The target is the PH domain-containing protein from Actinomycetes, shown here as the sequence modelled: MSNTDPTSYDDGAIRCDGEGVSIRCYYPWGAKRIAYASIRGVETLSLTGANKVRRWRIWGSGDFVHWWNLDTRRPSKTAALVLDVGGRVRPTITPDDPPAVARILTDRIG
The starting binder is a nanobody, and each chain is numbered sequentially from its first residue: QVQLVESGGGLVQVGGSLRLSCVVSGSGFSYGEVGWYRQAPGKRREMVADILFFGSTYYAGSVKGRFTISRDNAKKTSYLQMNNVKPEDTGVYYCRLDAEYDYWGQGTQVTVSS

Here is the predicted structure of the unmutated complex.
């Protein structure tokens, strides 16, 4: 009997598997790993209209709440996912397929 | 390997004070987000206080003005100063370090008695 679930999503920057989410280039020295059990919620953030300037946040944070992984293609993207992990800082990501990742996260956190 | 060890819990009278400590061994303290959480019997674990690596602090409304979170980067230690404690502050208090992974301590019991 397998004790591990297979990867259900992987676009090279964001990987979802049976235990959690890996966010590549979250730190200058590496990735961040978040267990599904640690995720309290997922919010889709439109990067259009009033939020259009956030597409230029290549890495880090301007408001010390949303912390963006490195994504040099983010200026061409129109949606982000904001992860509530129980603390003040919210990892903020722009997967290639935001609805797919949001569905996986929502299904895993219940 | 990262370990968090809480200490300083115990009995405290209503209106009294208590100081909790969380010592972190391993990596992550200098850039991780440190939080203190509590869980009363039969209730969900709730955030009490949070401190970012550069020192900004945030508090739950129920403890604001009474509790103070701090961090000492040289000692890799976070403190939670609990003043003017109330019966609803009773519970197990947990330290959390959110860095490459989500690390938790074992918890320390705080009991507020009249």
């Amino acid at each position: 009997m397998s004790n591990t679930d297979p990867t259900s999503y992987d676009d090279g920057a964001i990987r979802c598997d049976g235990e959690g989410v890996s966010i590549r280039c979250y730190y200058p020295w590496g990735a961040k790993r978040i267990a599904y059990a640690s995720i309290r919620g997922v919010e889709t953030l439109s990067l259009t209209g009033a939020n259009k300037v956030r597409r230029w946040r290549i890495w880090g944070s301007g408001d010390f709440v949303h912390w963006w992984n490195l994504d040099t293609r983010r200026p061409s993207k129109t949606a982000a996912l904001v992860l509530d992990v129980g603390g003040r800082v919210r990892p903020t990501i722009t997967p290639d397929d935001p609805p797919a990742v949001a569905r996986i996260l929502t299904d895993r956190i219940g | 390997q990262v370990q968090l060890v809480e200490s300083g819990g115990g009995l405290v009278q209503v209106g009294g004070s208590l100081r909790l400590s969380c010592v972190v061994s391993g990596s992550g303290f200098s850039y991780g987000e440190v939080g203190w959480y509590r869980q009363a019997p039969g209730k969900r674990r709730e955030m009490v206080a949070d401190i970012l690596f550069f020192g900004s602090t945030y508090y739950a409304g129920s403890v604001k003005g009474r509790f103070t979170i701090s961090r000492d980067n040289a000692k890799k230690t976070s403190y939670l100063q609990m003043n003017n404690v109330k019966p609803e502050d009773t519970g197990v208090y947990y330290c959390r370090l959110d860095a490459e992974y989500d690390y938790w301590g074992q918890g320390t019991q705080v009991t507020v008695s009249s």
Every structure here, and the direction of every change in binding, was computed and has not been confirmed by measurement.

## Mutant 1: positions 33, 54, 99 and 100

The starting design served as the first template. Four swaps were made together: Glu33 to Tyr in CDR1, Phe54 to Trp in CDR2, and Ala99 to Ser and Glu100 to Tyr in CDR3. In the template, Glu33 lay against the target's Gly87, Arg88 and Val89, and its side chain hydrogen-bonded to the backbone of the last two. Phe54 packed on Phe64. Ala99 used its own backbone to hydrogen-bond with Tyr27 and Lys32, while Glu100 contacted Tyr27, hydrogen-bonded to Trp29 and paired backbone to backbone with Arg33.

Grafting these swaps onto the template was predicted to loosen its grip on the target by a wide margin, so the template stayed as it was. The modelled complex never settled, so no new contacts can be read from it. Trp is bulkier than Phe, and crowding at position 54 is one possible reason, though the trial cannot single it out.

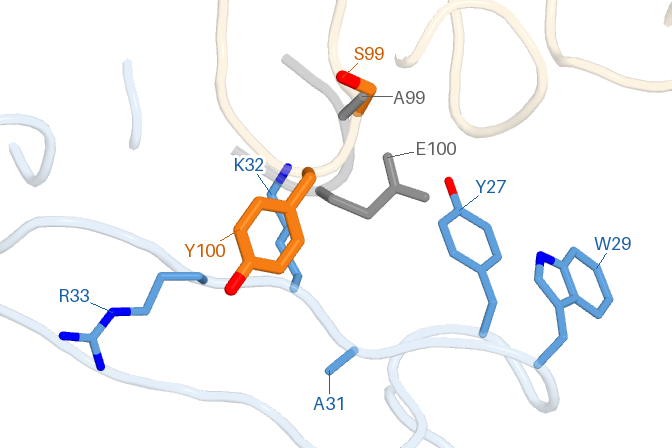
Close-up of Glu100 to Tyr and Ala99 to Ser near target residues Tyr27, Trp29, Ala31, Lys32 and Arg33, with the old side chains in gray, the new ones in orange and the target's residues in blue. The close-ups each come from a single predicted structure, whose polar contacts are dashed; some don't hold up in repeat predictions, and the text doesn't count them.

## Mutant 2: positions 33, 54, 58 and 98

The next mutant carried Glu33 to Thr, Phe54 to Val, Tyr58 to Asn in CDR2 and Asp98 to Asn in CDR3. Glu33 and Phe54 had the contacts already described. Tyr58 packed on the target's Arg88, and Asp98 formed a salt bridge with its Lys32.

Think of this set as a large predicted downgrade to binding; the template was kept. No dependable placement emerged. Asn is close to Asp in size but has no charge, so the loss of the salt bridge to Lys32 probably contributed.

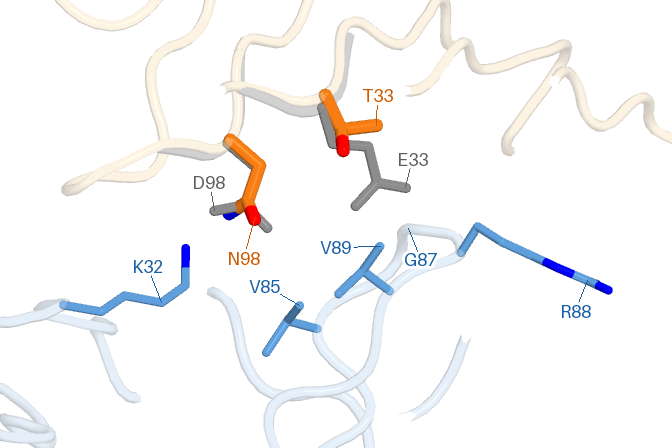
Close-up of Glu33 to Thr and Asp98 to Asn, laid onto the earlier design's pose, with target residues Lys32, Val85, Gly87, Arg88 and Val89.

## Mutant 3: positions 50, 52, 58 and 96

Here the swaps were Asp50 to Trp, Leu52 to Phe and Tyr58 to Glu, all in CDR2, with Arg96 to Ser in CDR3. Asp50 made only marginal contact with the target's Gly87 and Arg88, and Leu52 was just as peripheral to Phe64, Arg88 and Val89. Tyr58 packed on Arg88. The side chain of Arg96 hydrogen-bonded to the backbone of Val85.

In the presence of these four swaps, predicted binding to the target appeared severely diminished, and the template did not change. The model again gave no trustworthy pose. Ser is much shorter than Arg, so it may have been unable to reach the Val85 backbone.

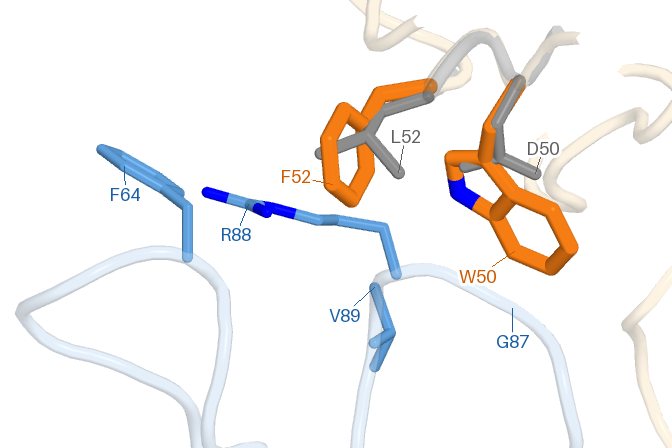
Close-up of Leu52 to Phe and Asp50 to Trp, laid onto the earlier design's pose, with target residues Phe64, Gly87, Arg88 and Val89.

## Mutant 4: positions 28, 99 and 102

This mutant combined Gly28 to Ser in CDR1 with Ala99 to Gly and Asp102 to Leu in CDR3. Gly28 had no lasting contact with the target. Ala99 supplied its backbone hydrogen bonds to Tyr27 and Lys32, and Asp102 hydrogen-bonded to Ser38.

Predicted affinity for the triple variant went down sharply, and the template was retained. With no reliable pose, there were no new contacts to compare. Leu102 could not have kept the hydrogen bond to Ser38, but nothing here shows whether that loss mattered.

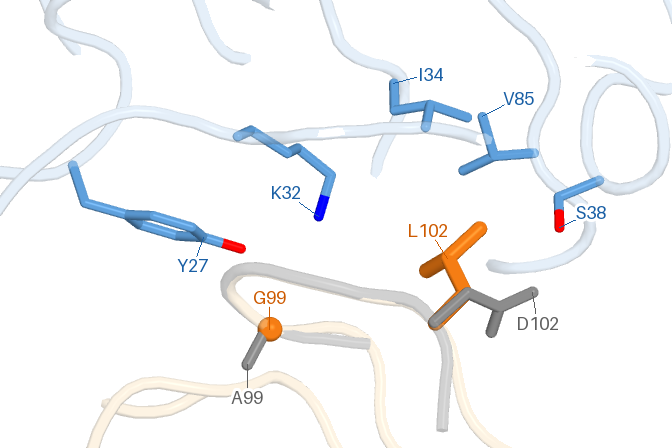
Close-up of Ala99 to Gly and Asp102 to Leu with target residues Tyr27, Lys32, Ile34, Ser38 and Val85.

## Mutant 5: positions 31, 33 and 100

Tyr31 to Glu and Glu33 to Gln in CDR1 were joined by Glu100 to Asp in CDR3. Tyr31 packed on the target's Tyr27 and Trp29, a pair that Glu100 also touched. Glu33 still held the Gly87 to Val89 stretch.

In silico, this combination should greatly lower affinity for the target, and the template stood. The binder could not be placed with confidence. A charged, non-aromatic Glu is a poor match for Tyr27 and Trp29, which may be part of the explanation.

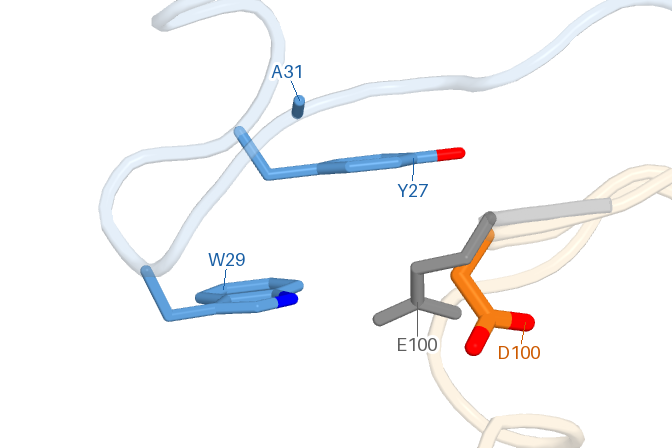
Close-up of Glu100 to Asp, laid onto the earlier design's pose, with target residues Tyr27, Trp29 and Ala31.

## Mutant 6: positions 31, 53 and 56

Tyr31 to His was tried alongside two CDR2 swaps, Phe53 to Met and Ser56 to Leu. Tyr31 packed on Tyr27 and Trp29; Phe53 and Ser56 made no steady contact with the target.

With the template as the baseline, the three swaps together were predicted to raise affinity for the target, and this mutant became the new template. His31 still packed on Tyr27 and Trp29, as an aromatic side chain plausibly would. Met53 and Leu56 gained no steady contact, so the contacts do not explain the improvement.

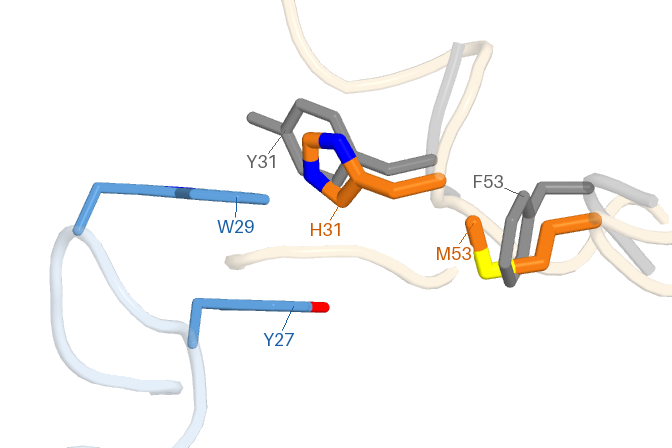
Close-up of Tyr31 to His and Phe53 to Met with target residues Tyr27 and Trp29.

## Mutant 7: positions 50, 96 and 99

Built on the new template, this mutant changed Asp50 to Lys, Arg96 to Thr and Ala99 to Phe. Asp50 grazed the target's Arg88, Arg96 held the Val85 backbone, and Ala99 made its two backbone hydrogen bonds.

Grafting the trio onto the template was predicted to loosen its grip on the target badly, so it was not carried forward. No steady arrangement could be modelled. Lys50 would have put a positive charge near Arg88, and repulsion between the two is a likely contributor.

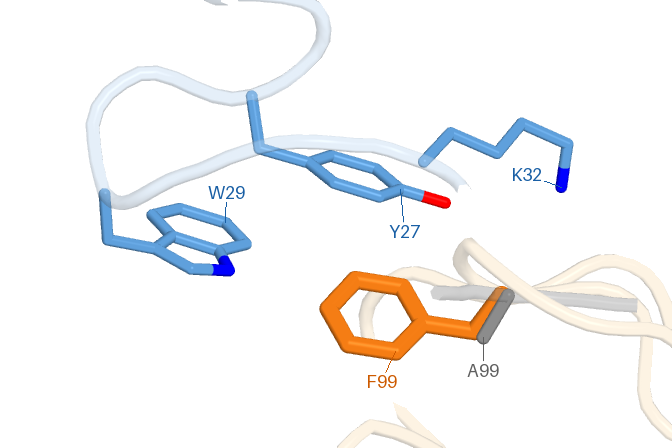
Close-up of Ala99 to Phe, laid onto the earlier design's pose, with target residues Tyr27, Trp29 and Lys32.

## Mutant 8: positions 58 and 99

Only two swaps were made: Tyr58 to Arg and Ala99 to Glu. Tyr58 packed on Arg88, and Ala99 still bonded through its backbone to Tyr27 and Lys32.

Think of the pair as a steep predicted downgrade to binding; the template remained in place. The pose was again too uncertain to interpret. Arg58 would have faced Arg88 with a like charge, which probably hurt, though Glu99 may also have played a part.

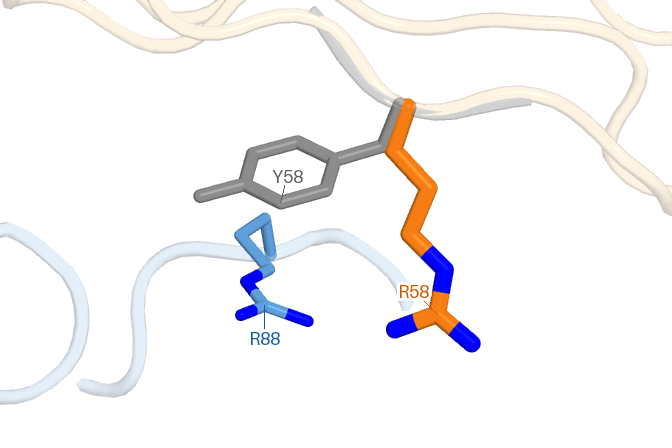
Close-up of Tyr58 to Arg, laid onto the earlier design's pose, with target residue Arg88.

## Mutant 9: positions 33 and 102

Glu33 to Leu was paired with Asp102 to Leu. Glu33 contacted Gly87, Arg88 and Val89, with side-chain hydrogen bonds to the backbone of the last two, and Asp102 hydrogen-bonded to Ser38.

In the presence of both leucines, predicted binding to the target appeared enhanced, and the mutant became the template. Leu33 packed on Val89 and Leu102 on Val85. Nearby, the binder's Tyr37 moved its side-chain hydrogen bond from the backbone of Gly86 to that of Gly87 and packed on Gly86, while Arg45 gained a hydrogen bond from its own backbone to the target's Arg40. Greasy contact with the two valines may have more than repaid the lost polar bonds.

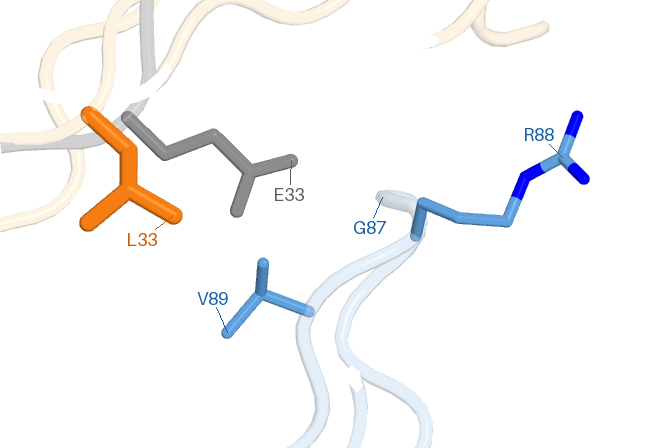
Close-up of Glu33 to Leu with target residues Gly87, Arg88 and Val89.

## Mutant 10: positions 32, 52, 53 and 99

Gly32 to Tyr, Leu52 to Trp, Met53 to Phe and Ala99 to Gly were made together. Leu52 now packed on Phe64, Gly32 and Met53 had no steady contact, and Ala99 kept its backbone bonds.

Predicted affinity for the quadruple variant went up, and it was carried forward. Trp52 reached Phe64, Trp67 and Val89, and Phe53 packed on Trp29. Gly99 preserved both backbone bonds, while Tyr32 touched nothing steadily. Asp50 now formed a salt bridge with Arg88, Tyr58 also packed on Phe64, and Tyr37 hydrogen-bonded to the backbone of Arg88, although its Gly86 and Gly87 contacts and the Arg45 bond were lost. The broader aromatic surface in CDR2 is a plausible reason for the gain.

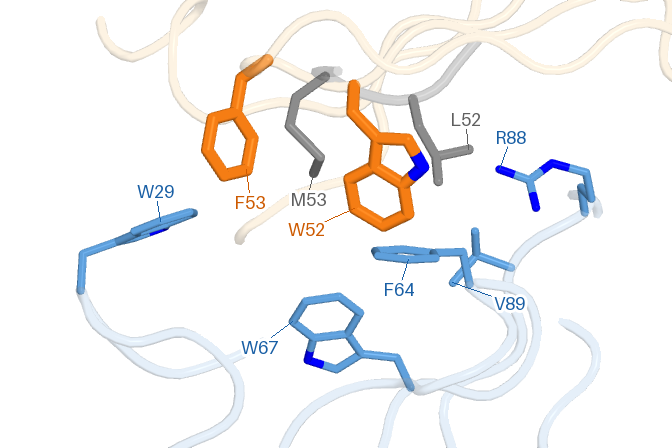
Close-up of Leu52 to Trp and Met53 to Phe with target residues Trp29, Phe64, Trp67, Arg88 and Val89.

## Mutant 11: positions 50 and 99

Asp50 to Glu was combined with Gly99 to Gln. Asp50 held its salt bridge with Arg88, and Gly99 its backbone bonds to Tyr27 and Lys32.

In silico, the pair should lower affinity for the target substantially, so the template was unchanged. This time the contacts were readable. Gln99 kept both backbone bonds. Glu50 packed on Gly87 and Arg88 and hydrogen-bonded to the Arg88 backbone, but the salt bridge was gone. Tyr32 swung onto Tyr27 and Trp29, Phe53 left Trp29, and Tyr37 lost its bond to the Arg88 backbone. The extra length of Glu may have spoiled the charge pairing.

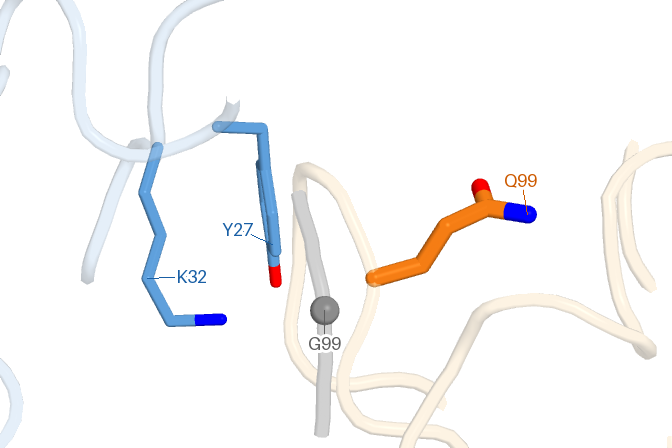
Close-up of Gly99 to Gln with target residues Tyr27 and Lys32.

## Mutant 12: positions 50, 54, 58 and 99

Asp50 to Glu returned, now with Phe54 to Met, Tyr58 to Trp and Gly99 to Glu. Phe54 packed on Phe64, Tyr58 on Phe64 and Arg88; Asp50 and Gly99 had the roles just described.

With the template as the baseline, this set was predicted to lower affinity for the target by a large amount and was set aside. Glu50 again lacked the salt bridge, Met54 lost steady contact with Phe64, and Tyr37 lost its bond to the Arg88 backbone. Trp58 packed on Phe64, Arg88 and Val89, and Glu99 kept its backbone bonds. The missing charge pair is one likely cause, but the swaps cannot be separated.

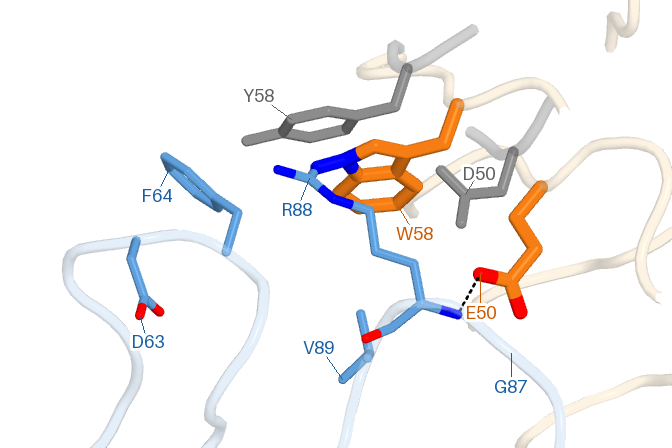
Close-up of Tyr58 to Trp and Asp50 to Glu with target residues Asp63, Phe64, Gly87, Arg88 and Val89.

## Mutant 13: positions 99 and 102

Gly99 to Ser and Leu102 to Gly altered two CDR3 positions. Gly99 bonded through its backbone to Tyr27 and Lys32, and Leu102 packed on Val85.

Grafting both onto the template was predicted to loosen its grip on the target greatly, so the template held. The binder shifted on the target, and neither new residue made steady contact. Leu33, Trp52 and Phe54 lost packing, while Tyr32 moved onto Tyr27 and Trp29. Gly has no side chain to cover Val85, which may have helped release the loop.

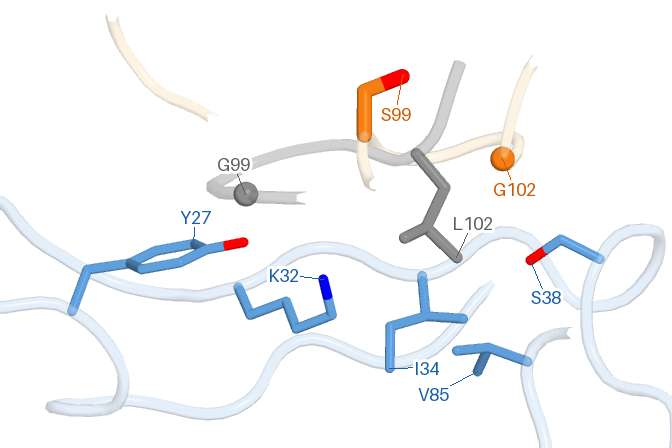
Close-up of Leu102 to Gly and Gly99 to Ser with target residues Tyr27, Lys32, Ile34, Ser38 and Val85.

## Mutant 14: positions 56 and 102

Leu56 to Met and Leu102 to Ile were tested together. Leu56 had come to pack on Phe64, and Leu102 packed on Val85.

Think of this pair as a roughly neutral edit for predicted binding; the template was retained. Met56 still packed on Phe64 and Ile102 on Val85. Each swap exchanged one hydrophobic side chain for another of similar size, which fits the small effect.

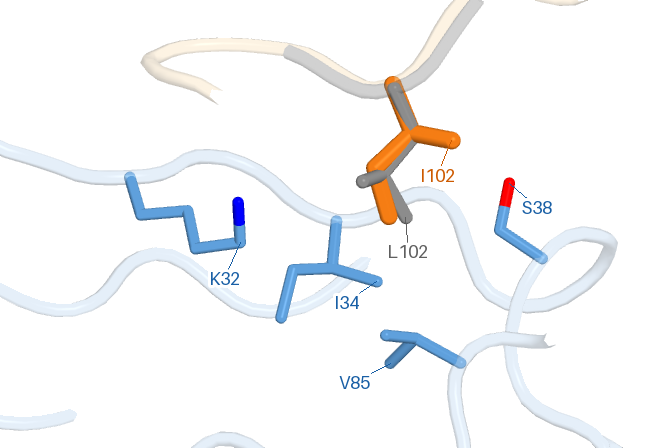
Close-up of Leu102 to Ile with target residues Lys32, Ile34, Ser38 and Val85.

## Mutant 15: positions 96, 98 and 99

Three CDR3 swaps came together: Arg96 to Ser, Asp98 to Val and Gly99 to Trp. Arg96 bonded to the Val85 backbone, Asp98 held Lys32 in a salt bridge, and Gly99 made its backbone bonds.

In the presence of these swaps, predicted binding to the target appeared strongly diminished, and they were not kept. No firm pose was found. Val98 has no charge to offer Lys32, a probable part of the loss.

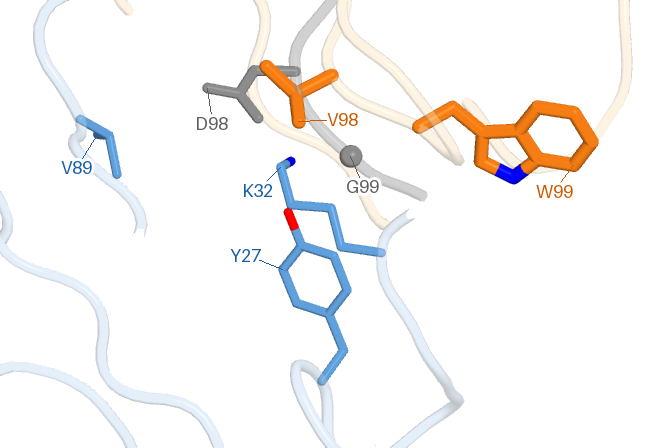
Close-up of Asp98 to Val and Gly99 to Trp, laid onto the earlier design's pose, with target residues Tyr27, Lys32 and Val89.

## Mutant 16: positions 33, 50, 52 and 53

Leu33 to Ile, Asp50 to Gln, Trp52 to Ile and Phe53 to Tyr spanned CDR1 and CDR2. Leu33 packed on Val89, Asp50 paired with Arg88, Trp52 covered Phe64, Trp67 and Val89, and Phe53 lay on Trp29.

Predicted affinity for this variant went down steeply, leaving the template in place. The complex could not be modelled with confidence. Gln50 is neutral and cannot form the salt bridge to Arg88, which may account for some of the drop.

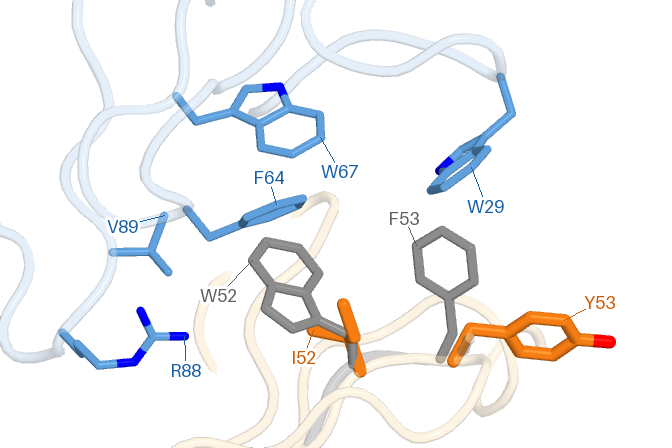
Close-up of Trp52 to Ile and Phe53 to Tyr, laid onto the earlier design's pose, with target residues Trp29, Phe64, Trp67, Arg88 and Val89.

## Mutant 17: positions 53, 58, 98 and 99

The swaps were Phe53 to Leu, Tyr58 to Arg, Asp98 to Phe and Gly99 to Lys. Phe53 packed on Trp29, Tyr58 on Phe64 and Arg88, Asp98 paired with Lys32, and Gly99 bonded through its backbone.

In silico, the set should lower affinity for the target heavily, and the template was kept. Its pose was unreliable. Two positive charges were added and a negative one removed, an unfavorable change opposite Lys32 and Arg88.

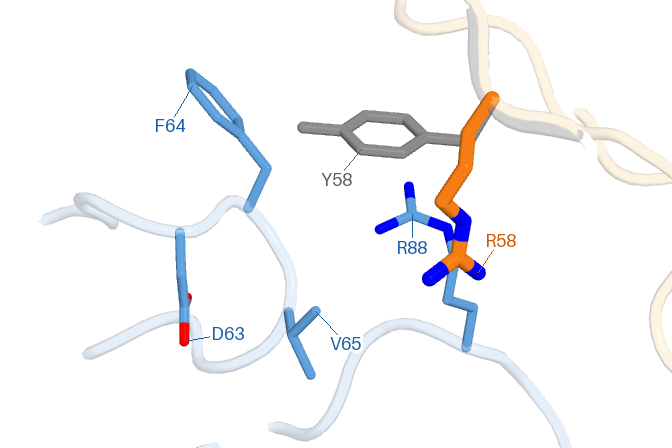
Close-up of Tyr58 to Arg, laid onto the earlier design's pose, with target residues Asp63, Phe64, Val65 and Arg88.

## Mutant 18: positions 58, 100 and 101

Tyr58 to Phe was joined by Glu100 to Leu and Tyr101 to Phe. Tyr58 packed on Phe64 and Arg88, and Tyr101 on Arg33. In this template, Glu100 kept only its backbone pairing with Arg33.

With the template as the baseline, the three swaps were predicted to raise affinity for the target, and the mutant became the new template. Leu100 retained the backbone pairing and packed on Tyr27, Trp29, Gly30 and Ala31. Phe58 and Phe101 kept the packing of the tyrosines they replaced. Phe53 also reached Tyr27, while Gly99 lost its bond to Tyr27 but kept the one to Lys32. The new hydrophobic contact from Leu100 is a reasonable, though unisolated, explanation.

## Mutant 19: positions 99 and 101

Gly99 to Phe was paired with Phe101 to Tyr. Gly99 had its backbone bond to Lys32, and Phe101 packed on Arg33.

Grafting the pair onto the template was predicted to loosen its grip on the target severely, so neither swap was adopted. Phe99 packed on Tyr27 and Trp29 and kept the Lys32 bond, and Tyr101 still packed on Arg33. However, His31 lost Trp29, and Phe53 lost both Tyr27 and Trp29. The bulky Phe99 probably displaced these neighbors.

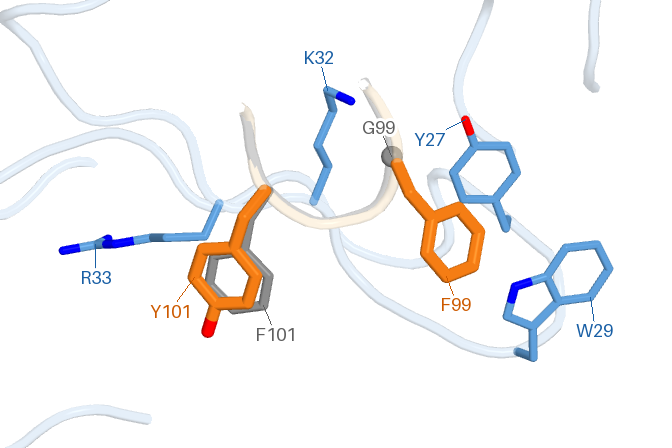
Close-up of Gly99 to Phe and Phe101 to Tyr with target residues Tyr27, Trp29, Lys32 and Arg33.

## What this target wants from a binder

The overall best was the mutant with Phe58, Leu100 and Phe101, built on the earlier accepted swaps and predicted to bind far better than the starting design: QVQLVESGGGLVQVGGSLRLSCVVSGSGFSHYLVGWYRQAPGKRREMVADIWFFGLTFYAGSVKGRFTISRDNAKKTSYLQMNNVKPEDTGVYYCRLDGLFLYWGQGTQVTVSS

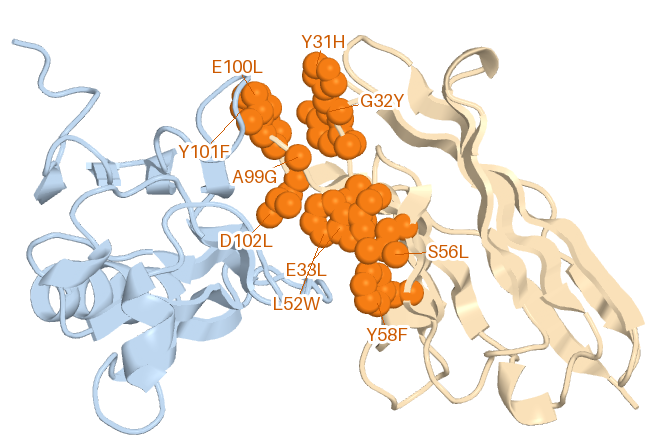
The whole final complex, with the target in pale blue, the binder in pale orange and the side chains that differ from the start shown as orange spheres.

The predictions favor a largely hydrophobic binding face pinned by a few well-placed charges. In CDR2, Trp52, Phe53, Phe54, Leu56 and Phe58 cover the target's Phe64 and its neighbors Tyr27, Trp29, Trp67, Arg88 and Val89. Position 56 seems to accept Leu or Met. At 58, Tyr and Phe both served, whereas Asn, Glu, Arg and Trp appeared only in mutants that fared much worse. In CDR1, His31 suits the aromatic pair Tyr27 and Trp29, and Leu33 suits Val89. In CDR3, Leu100 lies across Tyr27 to Ala31, Phe101 packs on Arg33, and Leu102, or probably Ile, meets Val85.

The charges look far less replaceable. Asp98 pairs with Lys32 and Asp50 with Arg88, and every substitute tried at either position, even Glu at 50, came in a mutant predicted to be far worse. The same was true of Arg96, whose side chain holds the Val85 backbone. Position 99 favors a very small residue: Ala and then Gly served there, while Ser and every larger side chain tried coincided with large losses.

The things to avoid, then, are positive charge facing Arg88, loss of the acids at 50 and 98, and bulk at 99. Most swaps were tested in groups, so these lessons are well-supported guesses about single positions, not isolated effects, and all of them await measurement.